# Side-chain changes in a minibinder for an AbiEii/AbiGii family toxin

The target was a nucleotidyl transferase of the AbiEii/AbiGii toxin family from an unclassified Mesorhizobium, possibly a single domain of it. Its binding site combined a short helix, the flanking loops and a neighboring strand.

Target sequence: MKEFKRPEHRIIAETLGLMDREFLAANQCWFGGGTAIVMKLGEYRRSLDVDFLCADADGYRELRTRATERGVRAFFPEAVEAVRDFQIDQYGLRTVLRLKGQLIKFEIIR

Starting binder, 77 residues: HLTEEELSEQIVKKANGLMESLHREGKPASEIMDRALELIEEELAKAMSRLEPPQIDRIYKKAVRAAVRKLNRLQSQ

Folding the sequences together gives this model.
């Protein structure tokens, strides 16, 4: 298992490991922001955003419904602290997570 | 050397071509997307020494967004 050299990226990796990835993939939602490539290509810069991309209308509707009903638990079965409620609109859903003292901007963008 | 825009277009074109081929083979959407992401990452790895970090980010975001849109089009056929 690859260990990331930057502490913040280890925390991002842990955050991703706590997610229900099968639920996200089933709804055409993919980890695809700048942090994804930074972690894959040798951590050439610091990145603290976790961005998912969901262009499928039915998939996004399901994600939005689940987030409205369950909040953070829609995506994190083992509860991760969110410092605010999800901001949800037609273009995405957004919050800030806190894990091990690290603030992580979390977005699912349509 | 290709410009940022030219490299982006090349990567998108390659990814779309791979995705069409896998779709014709009957591969599931998750496999098609995983393979497209792998290709995008590989192409960027080849070019990253010639790119600044903001360029890598822009190319990656553009290519992934294009791949997601392509997948959506293929699934609605």
């Amino acid at each position: 298992m690859k260990e990331f050299k930057r502490p913040e990226h280890r925390i991002i990796a842990e955050t991703l490991g706590l997610m229900d990835r099968e639920f996200l993939a089933a709804n055409q939602c993919w980890f695809g922001g700048g942090t994804a490539i930074v972690m894959k290509l040798g951590e050439y810069r610091r990145s603290l955003d976790v961005d998912f991309l969901c262009a499928d209308a039915d998939g996004y509707r399901e994600l939005r419904t689940r987030a409205t009903e369950r909040g953070v638990r829609a995506f994190f079965p083992e509860a991760v602290e969110a410092v605010r409620d999800f901001q949800i609109d037609q273009y995405g859903l957004r919050t800030v997570l806190r894990l091990k003292g690290q603030l992580i901007k979390f977005e699912i963008i349509r | 050397h290709l410009t940022e825009e030219e490299l982006s277009e090349q990567i998108v074109k390659k990814a779309n071509g791979l995705m069409e081929s896998l779709h014709r083979e009957g591969k599931p959407a998750s496999e098609i997307m995983d393979r497209a992401l792998e290709l995008i990452e590989e192409e960027l790895a080849k070019a990253m020494s010639r790119l600044e970090p903001p360029q890598i980010d822009r190319i990656y975001k553009k290519a992934v967004r294009a791949a997601v849109r392509k997948l959506n089009r293929l699934q609605s056929q």

Nothing was measured in the laboratory: all structures and outcomes were computed. Each mutant carried changes in the binder and was compared with the baseline, the best design up to that point. Initially, binder helix 2 lay against target Trp30, Ile37, Lys40, Leu41 and Tyr44, while helix 3 ran from target Tyr44 and Arg45, past Gly32 and Gly33, to Leu53, Ala55 and Asp56.

## The binding faces of helices 2 and 3

Ser30Asn + Glu41Asp ranked worse than the starting design. Ser30 had only grazed target Trp30, whereas Glu41 had packed against target Ile37 and Lys40 and formed a salt bridge with the lysine. The shorter aspartate may have lacked that reach, but the mutant could not be placed reliably on the target.

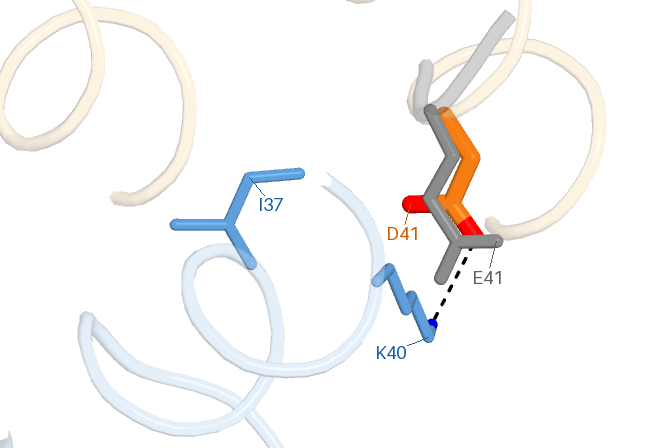
Glu41Asp beside target Ile37 and Lys40, with the old side chain in gray, the new one in orange and target residues in blue. The close-ups each come from a single predicted structure, whose polar contacts are dashed; a bond that most other predictions lack is treated as absent in the text.

Met33Leu + Ile56Leu was predicted to weaken binding. Met33 had rested on target Trp30, and Ile56 on target Ile37 and Tyr44. Both changes preserved hydrophobicity but altered shape; with no dependable model of the complex, neither could be singled out.

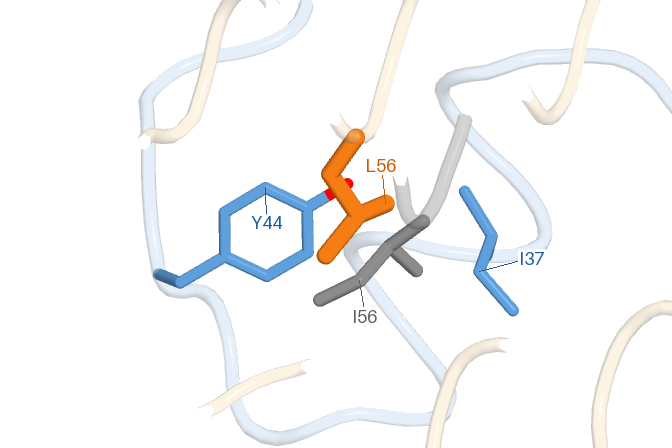
Ile56Leu with target Ile37 and Tyr44.

Glu41Asp + Val68Ile was computed to be unfavorable. It shortened the acid facing target Lys40 and enlarged the residue that had touched target Ala55. The resulting binding geometry was uncertain.

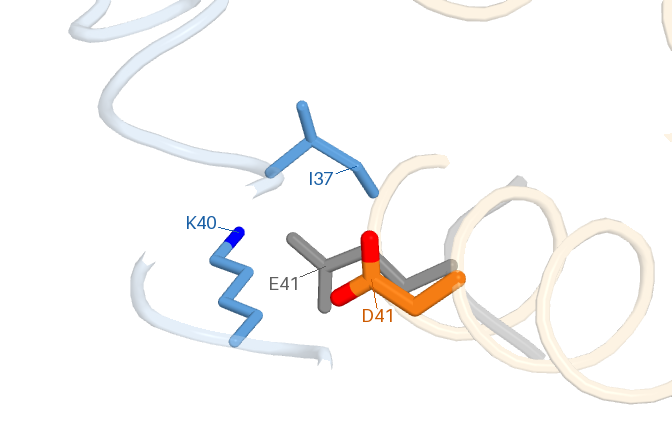
Glu41Asp with target Ile37 and Lys40.

For Glu41Lys + Asp57Lys, predicted affinity was lower. The two acids had paired with target Lys40 and Arg45, respectively, and Asp57 had also hydrogen-bonded to target Tyr44. Charge repulsion was a plausible cause, although no reliable complex emerged to support it.

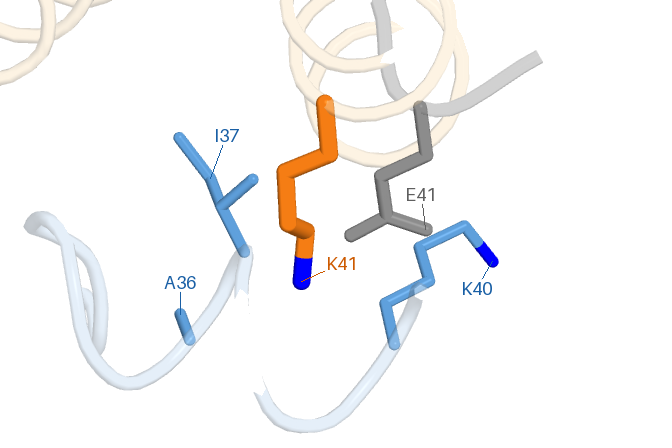
Glu41Lys with target Ala36, Ile37 and Lys40.

Ser30Phe + Val64Met ranked about level with the baseline, which was retained. Larger hydrophobic groups replaced the serine near target Trp30 and the valine on target Leu53, but their contacts could not be established.

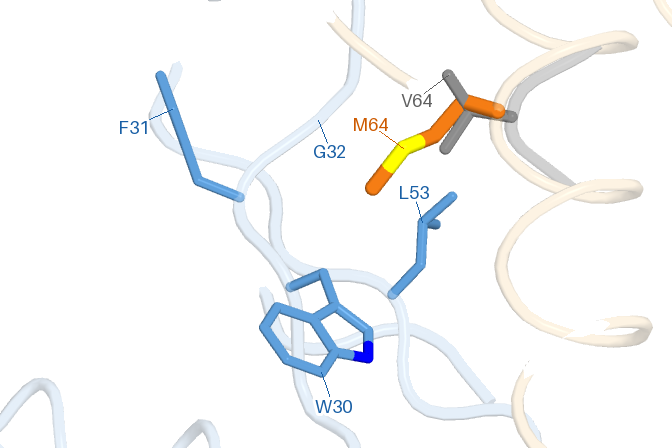
Val64Met with target Trp30, Phe31, Gly32 and Leu53.

The predicted effect of Ala29Asp + Leu71Phe was neutral. Both original residues had been marginal to the interface, Ala29 near target Gln28 and Leu71 near target Gln28 and Trp30. This mutant also lacked a well-defined placement.

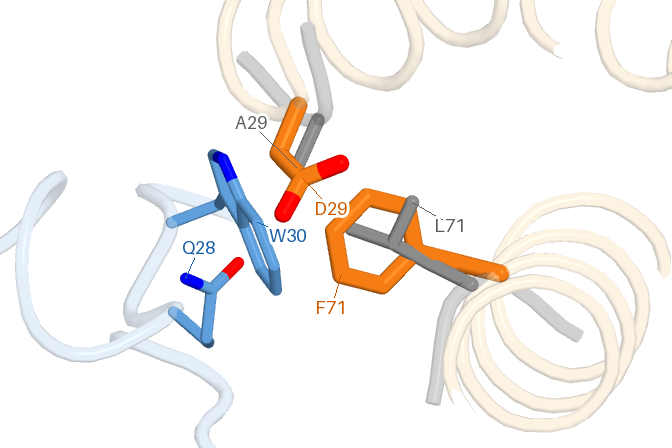
Leu71Phe and Ala29Asp with target Gln28 and Trp30.

Tyr60Ile + Arg65Tyr left the ranking essentially unchanged. The Tyr60 ring had covered target Gly32, Gly33, Ala36 and Ile37, of which isoleucine kept only Ile37. Tyr65 packed on target Leu53, which the arginine had merely brushed, while binder Val64 shifted from that leucine to target Gly32. Gains and losses may have offset each other, and the starting design remained the baseline.

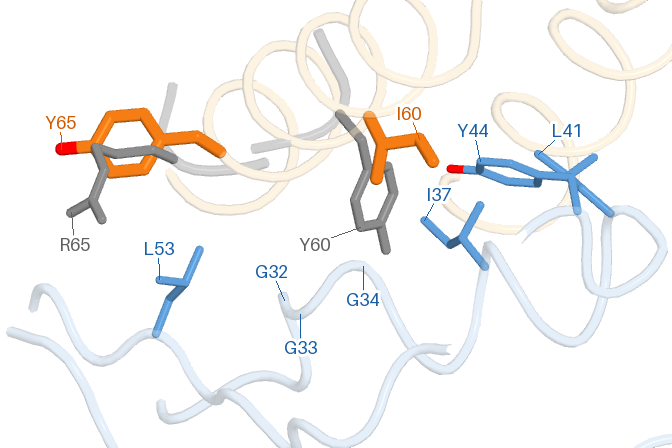
Tyr60Ile and Arg65Tyr with target Gly32, Gly33, Gly34, Ile37, Leu41, Tyr44 and Leu53.

## The middle of helix 2 and the ends of helix 3

Leu37Lys ranked far better and became the baseline. Leu37 had made no consistent contact, but the lysine hydrogen-bonded to the backbone of target Phe31. A long side chain ending in an amine can reach a backbone carbonyl and donate to it, which leucine cannot, and this probably anchored helix 2. Binder Ala29 also gained packing on target Trp30, and Val68 moved from target Ala55 to Leu53.

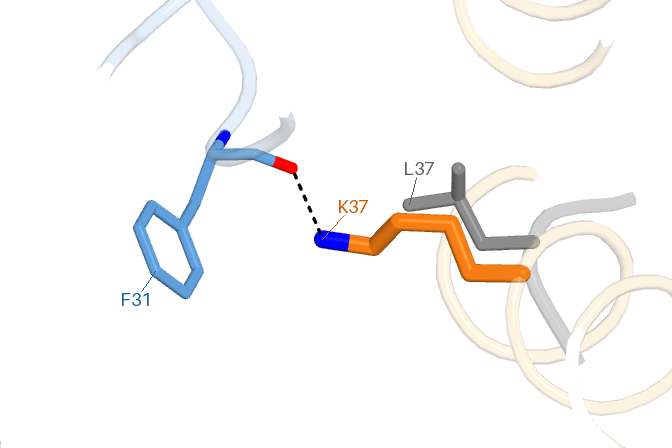
Leu37Lys with target Phe31.

Ile56Trp + Gln75Asn was predicted to weaken binding sharply. Trp56 still packed on target Tyr44, and Asn75 kept the hydrogen bond to target Gln28, but binder Met48 lost contact with the tyrosine. Crowding by the indole was possible, although these small contact differences did not account for so large a drop.

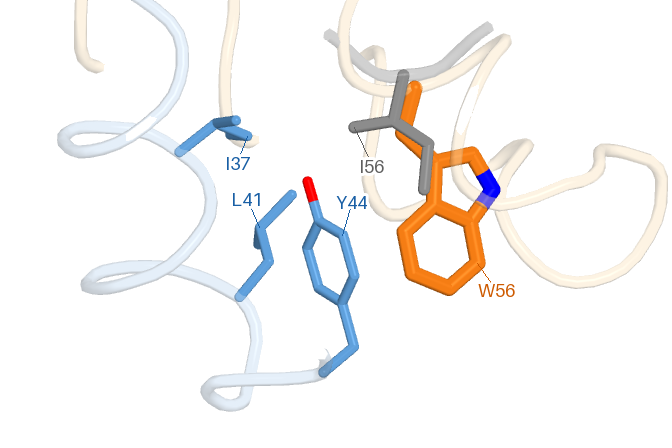
Ile56Trp with target Ile37, Leu41 and Tyr44.

Glu41Asp alone ranked far worse. In this baseline, Glu41 had packed on target Ile37 and Lys40; with aspartate, the complex could no longer be modelled with confidence. Because the charge was unchanged, the result suggested that side-chain length mattered here.

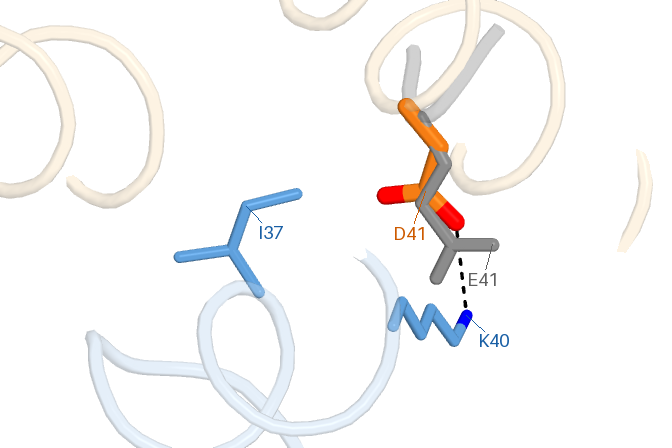
Glu41Asp with target Ile37 and Lys40.

## Helix 3 and the target's loops

Lys61Ile + Asn72Ser was computed to be favorable and was carried forward. Ile61 packed on target Gly33, as the lysine had. Asn72 had only packed against target Asp56, whereas the serine hydrogen-bonded to it, and binder Gln75 gained packing on target Gln28. A compact hydroxyl suits a nearby carboxylate, but the contributions of the two changes were not separated.

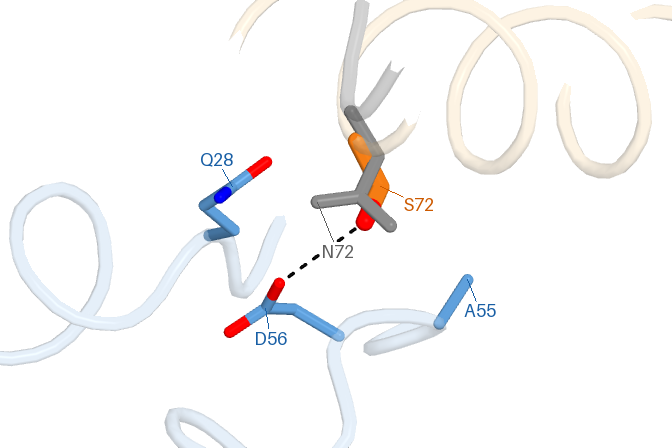
Asn72Ser with target Gln28, Ala55 and Asp56.

The predicted effect of Ala45Glu + Asp57Asn was negative. Glu45 packed on target Leu41, which alanine had scarcely reached. Asn57 formed a hydrogen bond to target Arg45 in place of the salt bridge and lost the bond to target Tyr44. Neutralizing the acid probably cost more than the added packing returned.

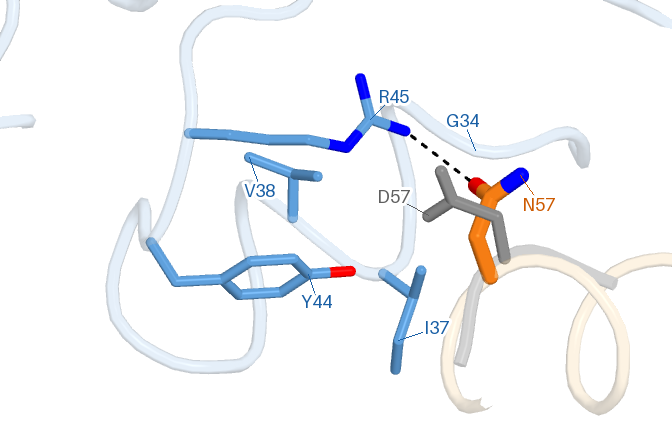
Asp57Asn with target Gly34, Ile37, Val38, Tyr44 and Arg45.

Predicted affinity was higher for Asp57Glu + Val68Ala, which became the next baseline. Glu57 preserved the bonds to target Tyr44 and Arg45 and, being longer, also packed on target Gly34. Ala68 gave up the valine's packing on target Trp30 and Leu53. Binder Ser72 gained packing on target Asp56 and a backbone hydrogen bond to target Gln28, while binder Glu41, Ile56 and Gln75 lost some packing. The longer acid, a closer approach allowed by alanine, or both may have been responsible.

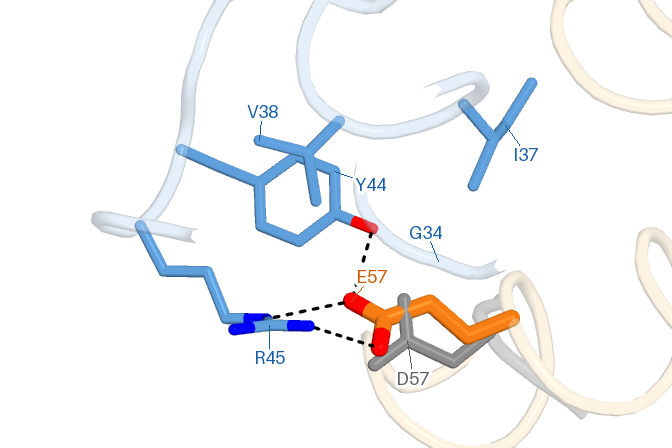
Asp57Glu with target Gly34, Ile37, Val38, Tyr44 and Arg45.

Ile61Met + Ser72Gln was computed to be strongly unfavorable. Met61 contacted target Leu53 instead of Gly33. Gln72 still bonded to and packed on target Asp56, but the backbone bond to target Gln28 disappeared, as did the packing of binder Arg69 on target Ala55. The longer side chains may have displaced helix 3.

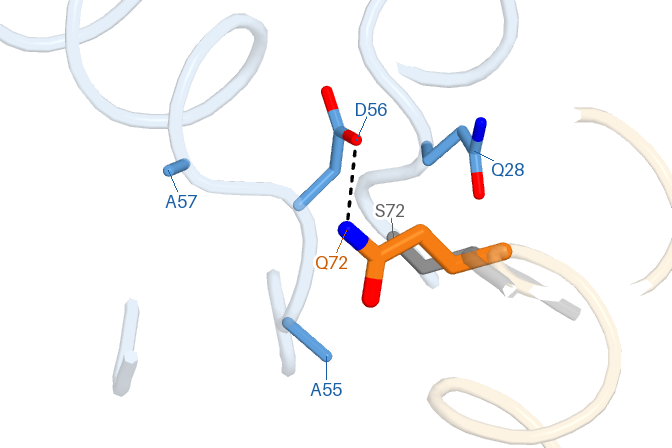
Ser72Gln with target Gln28, Ala55, Asp56 and Ala57.

Leu44Met + Ala68Asn ranked worse. Met44 retained the leucine's contact with target Ile37. Unlike alanine, Asn68 packed on target Ala55 and hydrogen-bonded to the backbone of target Cys54 and Ala55, but binder Ser72 lost its bond to target Gln28. The new bonds may not have repaid the cost of burying a larger, polar group.

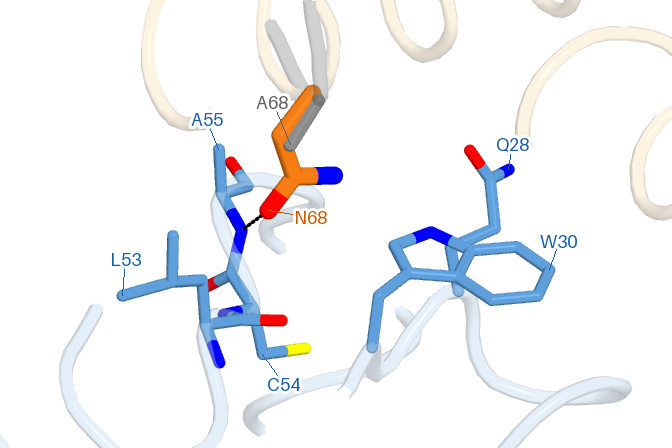
Ala68Asn with target Gln28, Trp30, Leu53, Cys54 and Ala55.

Ser72Tyr alone gave a much lower predicted affinity. The ring packed on target Asp56, but the hydrogen bonds to that residue and to target Gln28 were both lost. Together with the glutamine mutant, this suggested that the position needed a small side chain with its donor close to the helix.

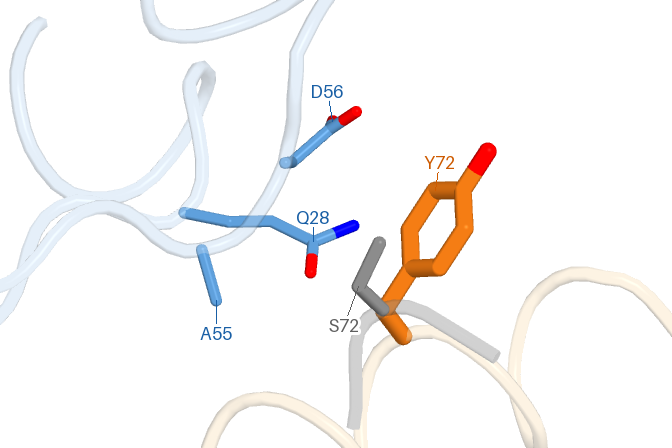
Ser72Tyr with target Gln28, Ala55 and Asp56.

## Around the target's short helix

The predicted effect of Glu57Gln + Tyr60Gly was strongly negative. Gln57 packed on target Gly34 and Tyr44 and kept the hydrogen bond to the tyrosine, but lost the salt bridge to target Arg45. Gly60 left almost nothing of the ring's packing across target Gly32, Gly33, Ala36 and Ile37, and glycine also tends to destabilize helices. Either change could have driven the decline.

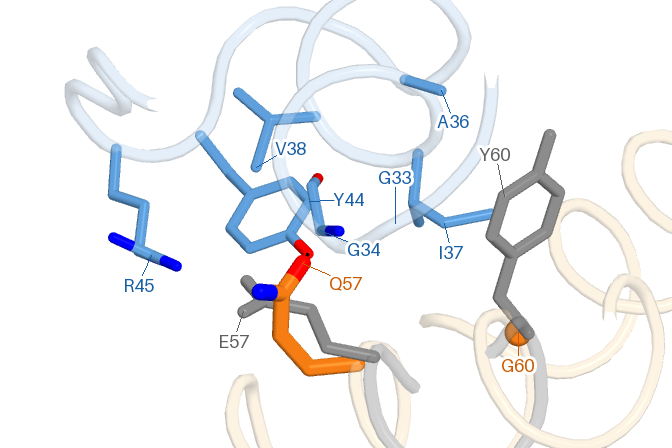
Glu57Gln and Tyr60Gly with target Gly33, Gly34, Ala36, Ile37, Val38, Tyr44 and Arg45.

Glu41Asn + Arg65Thr was predicted to weaken binding. Asn41 only skimmed target Lys40, on which the glutamate had packed, and position 65 remained peripheral, near target Leu53. The result was consistent with a need for length at position 41, although that change was not isolated.

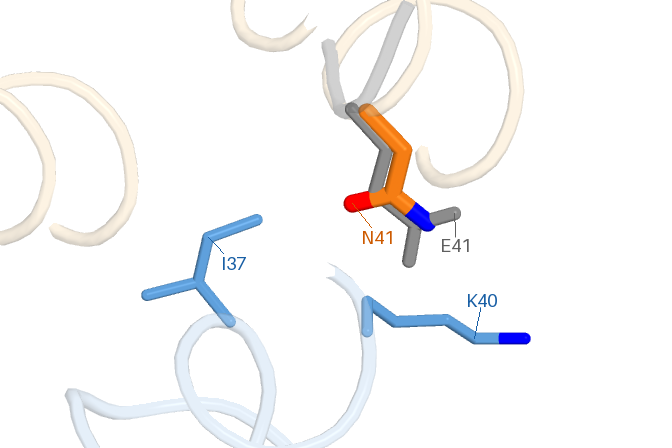
Glu41Asn with target Ile37 and Lys40.

## The interface as a whole

The best design carried Leu37Lys + Asp57Glu + Lys61Ile + Val68Ala + Asn72Ser. It ranked far better than the starting design, and its interface was predicted with confidence.

Final binder: HLTEEELSEQIVKKANGLMESLHREGKPASEIMDRAKELIEEELAKAMSRLEPPQIERIYIKAVRAAARKLSRLQSQ

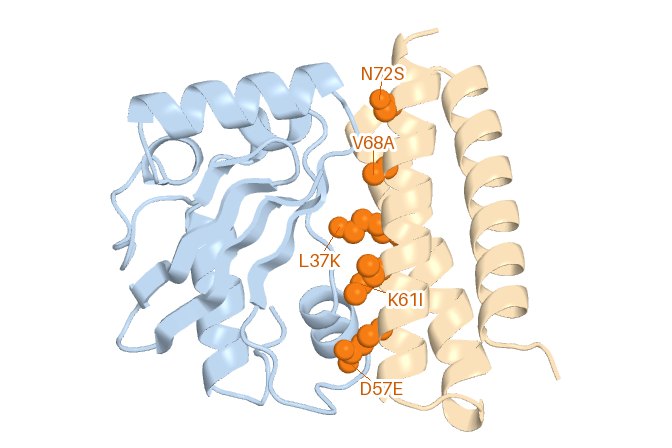
The final complex, with the target in pale blue, the binder in pale orange and side chains that differ from the start as orange spheres.

The predictions favored four binder positions in particular: a lysine at 37 donating to the backbone of target Phe31, a glutamate at 41 long enough to reach target Lys40, an acid at 57 engaging target Tyr44 and Arg45, and a serine at 72 bonding to target Asp56 and, through its backbone, to target Gln28. Glu57, Ile61, Ala68 and Ser72 were all introduced in pairs, so their individual gains remained uncertain.

Hydrophobic packing supported these polar contacts, with binder Met33 and Leu71 on target Trp30, Leu44 on target Ile37, Met48 on target Leu41 and Val64 on target Leu53. Binder Tyr60 and Ile61 covered the target's glycine-rich stretch, although isoleucine at 60 was tolerated in one early pairing.

The predictions disfavored shortening Glu41 and placing a large residue at 72. With less certainty, because other changes accompanied them, they also argued against removing or reversing the charge at 57, tryptophan at 56, glycine at 60 and asparagine at 68.